# Nanobody Side Chains and an ANTAR Domain-Containing Protein

Our target is an ANTAR domain-containing protein.

Target sequence: MVAVTLTCSDPAPSQLTAEAVTDLIWVHSRHEDRVEHIRTRVDLNCYRIAAAIIADTPDAATMNLRHVCERALQQAPALRGWCLALT

Starting nanobody, numbered sequentially along its chain: EVQLVESGGGLVQPGGSLTLSCAASGFTFSKSGMAWYRQAPGKKRELVAGIIYVGLTSYMDSVKGRFTISRDNAKNSVYLQMNSLRAEDTAVYYCAAFRRFGDRAYTYWGQGTLVTVSS

Co-folded model of the target and the binder:
């Protein structure tokens, strides 16, 4: 399992449920991303996304998760105002 | 068994419209995320539009304002209304379903329907 965090620094718009965030990330996964499992925890101004990804190294798995999340952030209006936290 | 059957593809002139349909069976459709992907020759399969079970949608930038994804849970169907079609929209369009079992999730694919946009 590898994890990334999405953050919002402004007074937050309505936060999505953990299930909705998980589903949005999953919709943006591709076959080549090799995502097996996704779990999301919602905290204040924070979505903590953990995923099981098949990759050669933990760093490669994390990069794939970040790419999936970047696509979701670009394409889903419900994620406006959110961004990937730095490492 | 999960089955996704696409229909509605065909040949259309630039500026024209098509509606793609995807009939789903073998899973709880109302609790699944659904999407349309497309693949042009020599290119990677890419997300066109997605709709999760609570109704939130996503669109790739090049189709925003032209394409609309919708679902009808009573008919176990998802639709893609494609307007203002362009030559670059030519591709095989695939229906996809995203099912979760606890922490695991699976993507299921239809066989695809060809859309050709040509003068």
């Amino acid at each position: 399992m590898v994890a990334v965090t999405l953050t919002c620094s402004d007074p937050a718009p309505s936060q999505l449920t953990a299930e909705a965030v998980t589903d949005l990330i999953w919709v943006h996964s591709r076959h080549e991303d090799r995502v097996e499992h996704i779990r999301t925890r919602v905290d204040l101004n924070c979505y903590r996304i953990a995923a099981a990804i098949i990759a050669d190294t933990p760093d490669a798995a994390t990069m794939n998760l970040r790419h999936v999340c970047e696509r979701a952030l670009q394409q889903a209006p419900a994620l406006r105002g959110w961004c990937l936290a730095l490492t | 068994e999960v089955q996704l059957v696409e229909s509605g593809g065909g040949l259309v002139q630039p500026g024209g419209s098509l509606t793609l349909s995807c009939a789903a069976s073998g899973f709880t459709f109302s609790k699944s995320g659904m999407a349309w992907y497309r693949q042009a020759p020599g290119k990677k399969r890419e997300l066109v539009a997605g709709i999760i079970y609570v109704g939130l949608t996503s669109y790739m930038d090049s189709v925003k304002g032209r394409f609309t994804i919708s679902r009808d849970n009573a008919k176990n169907s998802v639709y893609l209304q494609m307007n203002s079609l362009r030559a670059e929209d030519t591709a095989v369009y695939y229906c996809a379903a995203f099912r979760r079992f606890g922490d695991r999730a699976y993507t299921y694919w239809g066989q695809g329907t060809l859309v050709t946009v040509s003068s």

Every structure and every change in binding we discuss is a computed prediction, not a measurement.

## 1. I52->Y

We begin in the nanobody's CDR2 with I52->Y, which is computed to be unfavorable. A branched aliphatic side chain becomes a larger aromatic one, but neither version has a reliable placement on the target, so contacts cannot tell us why. The starting sequence remains our parent, the best design so far.

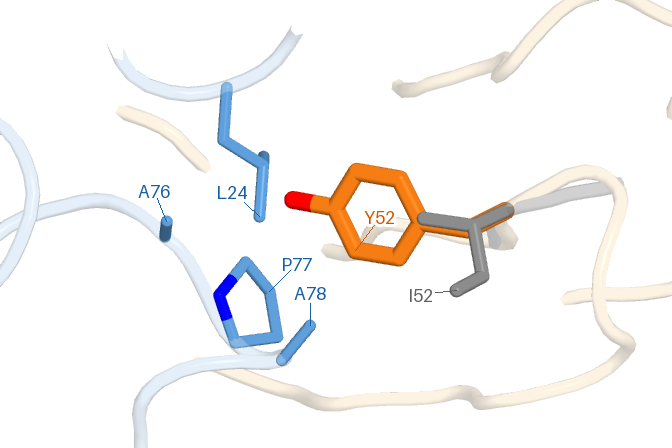
I52->Y near target L24, A76, P77 and A78, with the old binder laid onto the new pose, the old side chain gray, the new one orange and target residues blue. Here and below, any dashes link polar atoms that lie close in one sampled model; the discussion ignores those that don't recur across predictions.

## 2. I52->P

At the same position, I52->P is a predicted loss. Proline restricts the backbone and removes an amide hydrogen, which might disturb CDR2. With both poses uncertain, that is only a guess, and we keep isoleucine.

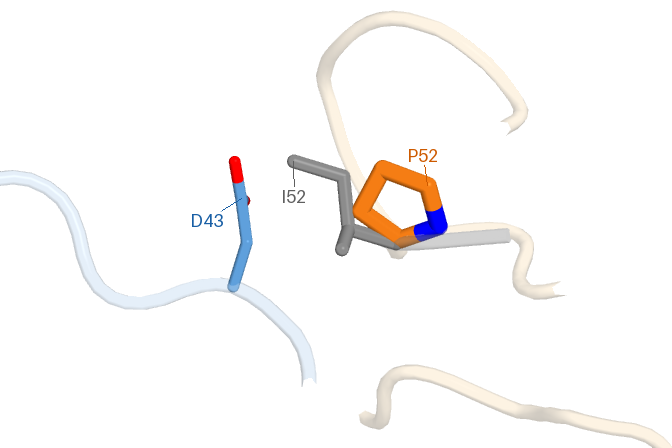
I52->P and target D43, with the old binder laid onto the new pose.

## 3. G50->L

Next comes G50->L, also in CDR2, and it is predicted to be harmful. Leucine adds bulk where glycine has no side chain, but we have no trustworthy pose, before or after, in which to judge the fit. The parent stands.

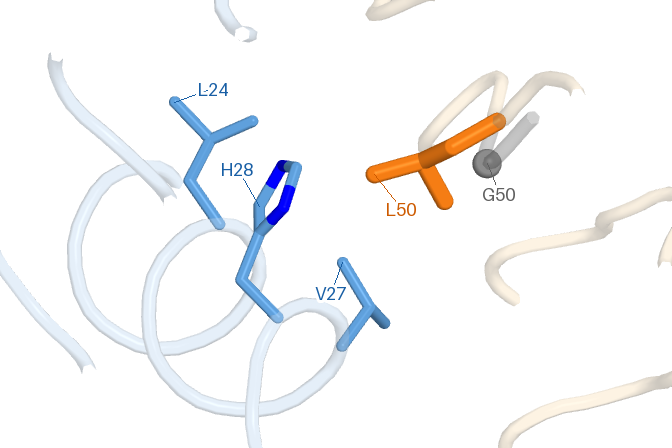
G50->L with target L24, V27 and H28.

## 4. G33->I

Over in CDR1, G33->I is a large predicted gain. The parent has no dependable pose, whereas this design settles onto the target with I33 against D23 and V27, a turn apart on a target helix. Plausibly, isoleucine supplies a nonpolar surface that glycine cannot, and it may also stiffen the loop. This design becomes the parent.

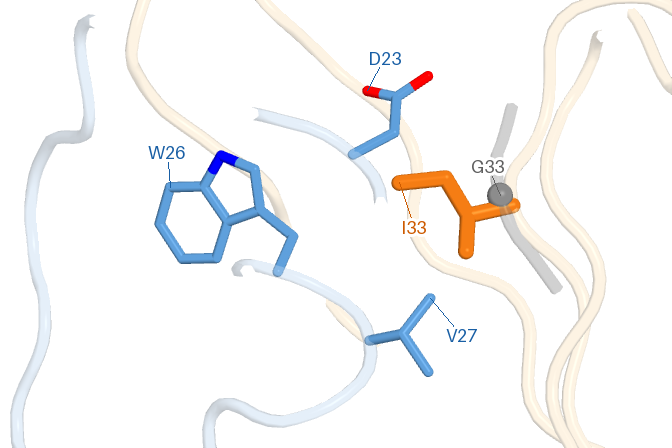
G33->I with target D23, W26 and V27.

## 5. R100->H

Now to CDR3, where R100->H is predicted to be severely damaging. Arginine forms a salt bridge with target D23; histidine gives that up and rests against target W26. Elsewhere, binder I33 and Y37 lose contacts with target V27, and binder S58 loses its packing against target H28. Histidine is probably too short and too rarely charged to replace this anchor, so R100 stays.

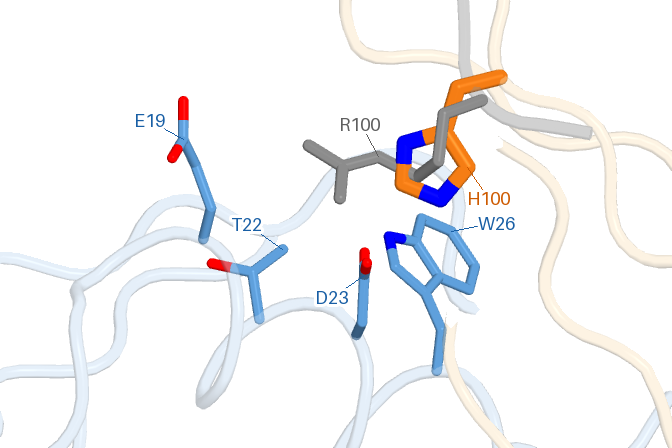
R100->H with target E19, T22, D23 and W26.

## 6. Y59->E

The CDR2 swap Y59->E is predicted to be tolerated, with no real change. Notice that position 59 hydrogen-bonds to target Q75 backbone to backbone, which glutamate does just as tyrosine does. Binder Y37 loses its bond to the backbone of target V27, and binder F98 its contact with target W26, at no evident cost. We keep the parent.

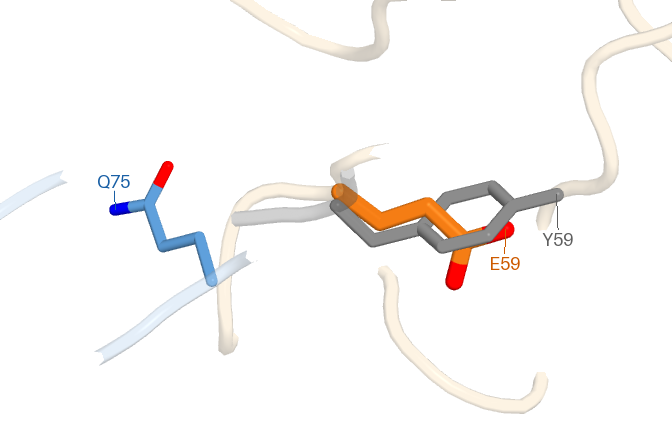
Y59->E with target Q75.

## 7. I52->H

Returning to position 52, we find I52->H far inferior by the score. In this parent, isoleucine lies against target A20, D23 and L24, and with histidine the nanobody can no longer be placed reliably. That partly nonpolar helix face seems to prefer an aliphatic side chain, which would also fit the tyrosine and proline results. I52 is retained.

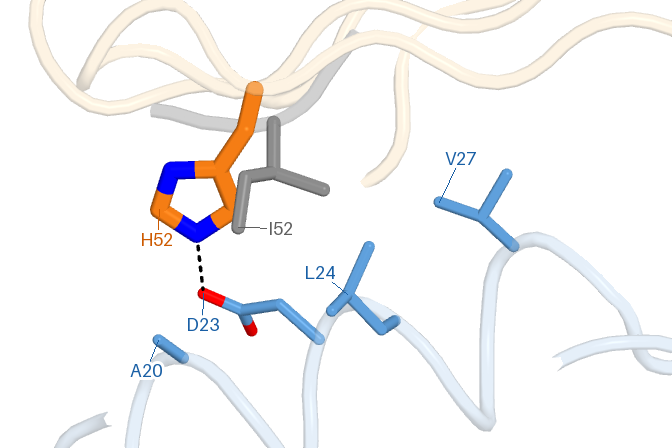
I52->H with target A20, D23, L24 and V27.

## 8. S58->L

S58->L, in CDR2, is computed to be strongly unfavorable. Serine hydrogen-bonds to target H28 and tucks in among target H28, Q75 and A76, while the leucine design has no convincing pose. Leucine lacks the hydroxyl and is likely too large for this spot. We stay with serine.

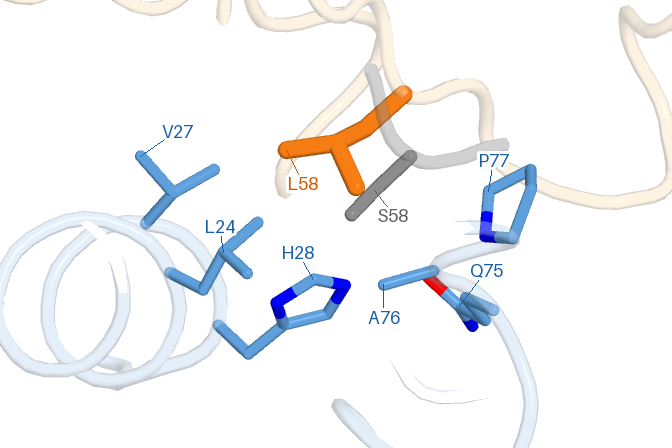
S58->L with target L24, V27, H28, Q75, A76 and P77.

## 9. D103->E

In CDR3, D103->E is predicted to be neutral. Both residues lie against target H37 and R39 and make a main-chain hydrogen bond with I38, on a target strand. Glutamate loses the salt bridge to R39, and binder F98 slips off target W26. Perhaps the preserved backbone pairing matters more. The parent is unchanged.

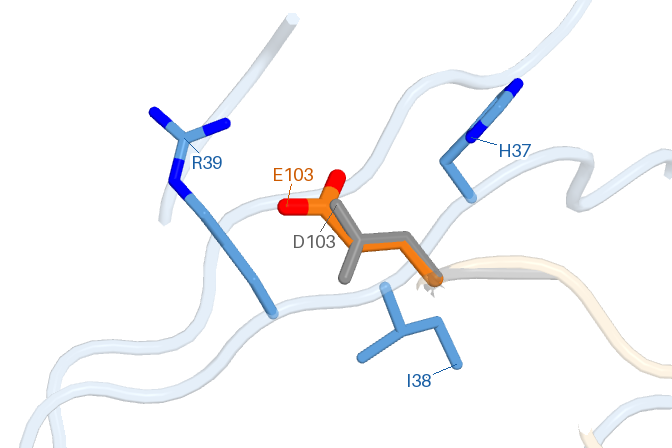
D103->E with target H37, I38 and R39.

## 10. Y59->N

Our next design, Y59->N, is predicted to be harmless, though no improvement, so it is not carried forward. The backbone bond to target Q75 survives, and binder Y37 and F98 lose the same contacts as in design 6. Aromatic, acidic and amide side chains fare alike, suggesting that the main chain does the work here.

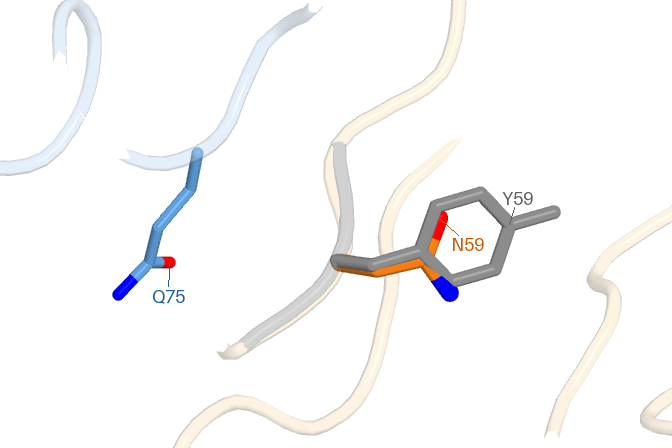
Y59->N with target Q75.

## 11. F98->I

F98->I, in CDR3, is predicted to be advantageous. Phenylalanine touches target W26 and V27, and isoleucine keeps only W26. Target V27 also loses its packing with binder I33 and its backbone bond with binder Y37. A smaller branched residue may sit more comfortably beside the tryptophan, but the contacts alone do not explain the gain. Our new parent carries I33 and I98.

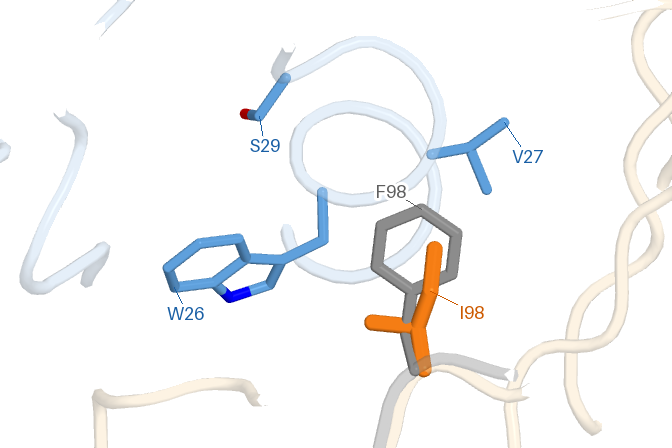
F98->I with target W26, V27 and S29.

## 12. S58->L

On this new parent, S58->L is a predicted loss. This time we have a pose to inspect: leucine touches target H28 and A76, but serine's hydrogen bond to H28 and its contact with target Q75 are gone. Neighboring binder Y59 also loses its backbone bond to Q75, as though the added bulk pushes the chains apart. Binder I33 and I98 regain target V27, but that does not compensate, and S58 stays.

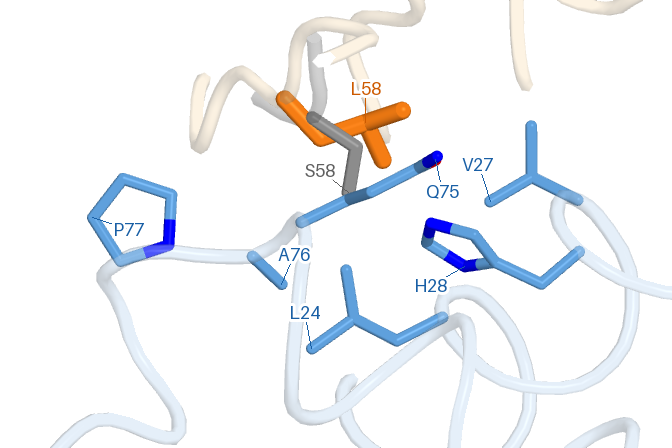
S58->L with target L24, V27, H28, Q75, A76 and P77.

## 13. D103->E

With I98 in place, D103->E comes out about level by the score. Here glutamate keeps everything aspartate has: packing against target H37 and R39, the backbone bond to I38 and the salt bridge to R39. The extra methylene appears to fit without adding anything, so we keep the parent.

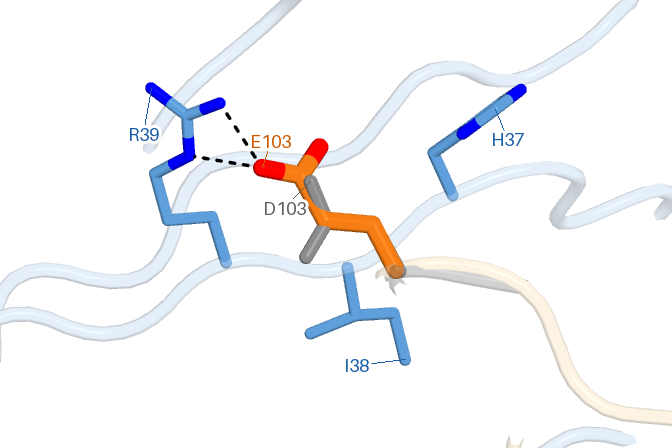
D103->E beside target H37, I38 and R39.

## 14. Y53->S

Back in CDR2, Y53->S is computed to be favorable. Tyrosine only grazes target D23, and so does serine, so the contacts offer no explanation. Possibly a small polar residue suits the loop better than a large ring with little to rest on. S53 joins I33 and I98 in the parent.

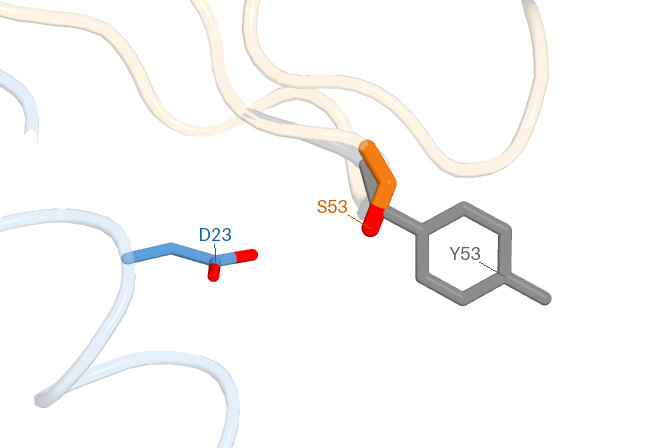
Y53->S with target D23.

## 15. D103->E

Against the parent carrying S53, D103->E is computed to make little difference. Aspartate here has no salt bridge to target R39, and glutamate makes one, with the other strand contacts intact. We have now seen this bridge lost, kept and gained with the same outcome, which argues that it contributes little. D103 remains.

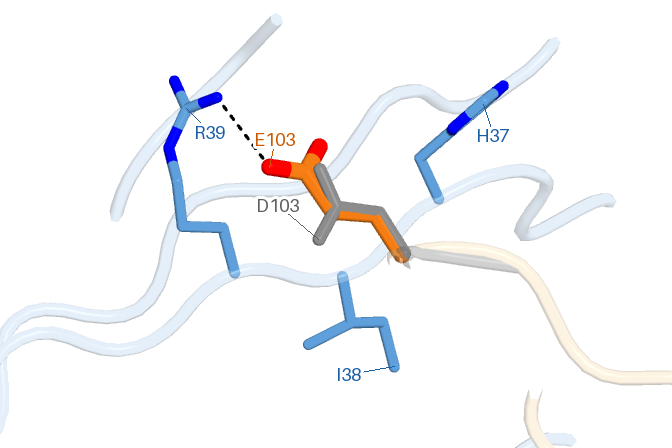
D103->E alongside target H37, I38 and R39.

## 16. R104->K

One residue along, R104->K is predicted to be tolerated, leaving the standing about the same. Arginine makes a salt bridge with target E36 and a hydrogen bond to target H37; lysine retains only the packing against H37. Those polar links may be worth little, or the conserved positive charge may suffice. We keep arginine.

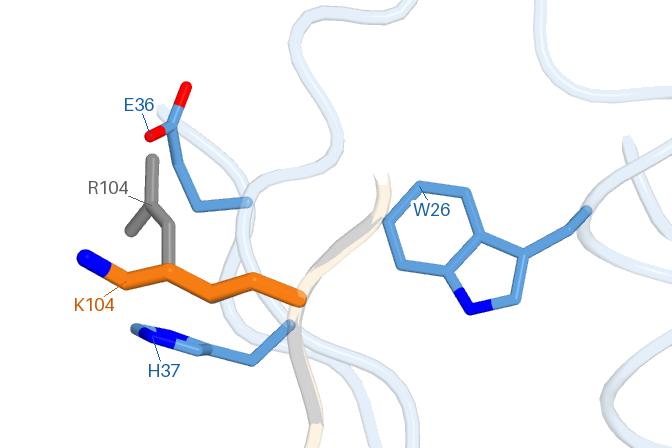
R104->K with target W26, E36 and H37.

## 17. I98->G

The CDR3 swap I98->G is a large predicted loss. Isoleucine leans on target W26, whereas glycine makes no lasting contact. Binder R100 also loses its hydrogen bond to the backbone of target E19 and its contact with target T22, and a new contact between binder L56 and target L24 does not rescue the design. Glycine probably leaves a gap and loosens the loop that presents R100. The parent holds.

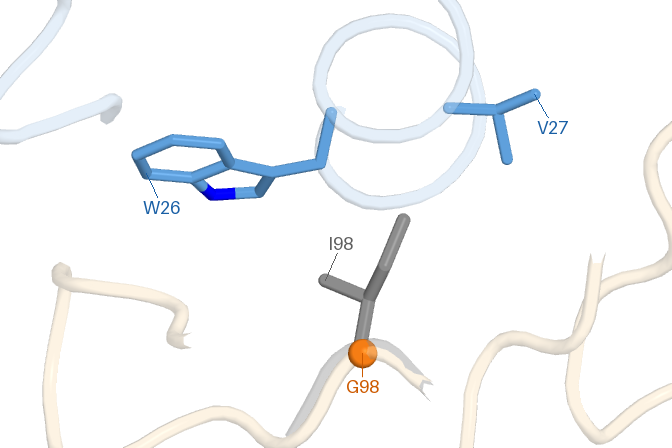
I98->G with target W26 and V27.

## What this target wants

The best overall is design 14, which combines G33->I, F98->I and Y53->S. It is far superior to the start by the score, and its interface is predicted with confidence.

Final sequence: EVQLVESGGGLVQPGGSLTLSCAASGFTFSKSIMAWYRQAPGKKRELVAGIISVGLTSYMDSVKGRFTISRDNAKNSVYLQMNSLRAEDTAVYYCAAIRRFGDRAYTYWGQGTLVTVSS

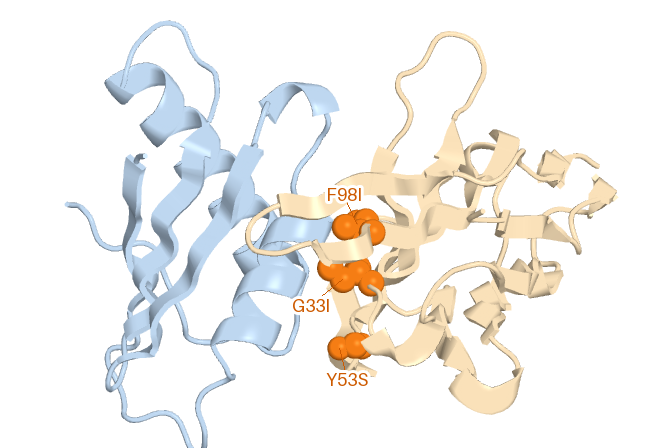
The whole final complex, with the target pale blue, the binder pale orange and the side chains that differ from the start as orange spheres.

So what do the predictions favor? Against the target helix spanning A20 to V27, they favor medium-sized aliphatic side chains, with isoleucine at binder positions 33, 52 and 98. At 98, isoleucine outranks both phenylalanine and glycine. They also favor two polar partners: a long, positive R100 for target D23, and a small, hydrogen-bonding S58 for target H28. At binder position 53, which hardly meets the target, serine is preferred to tyrosine.

Binder positions 59 and 103 bond through their backbones and accept the swaps tried, and 104 accepts either arginine or lysine. Binder L47, L56, D61 and K64 also contact the target in the model, but their preferences are untested.

The predictions advise against glycine at 33 or 98, histidine at 100, leucine at 58, and tyrosine, proline or histidine at 52. Leucine at 50 is disfavored too, though it is tested only on the starting design.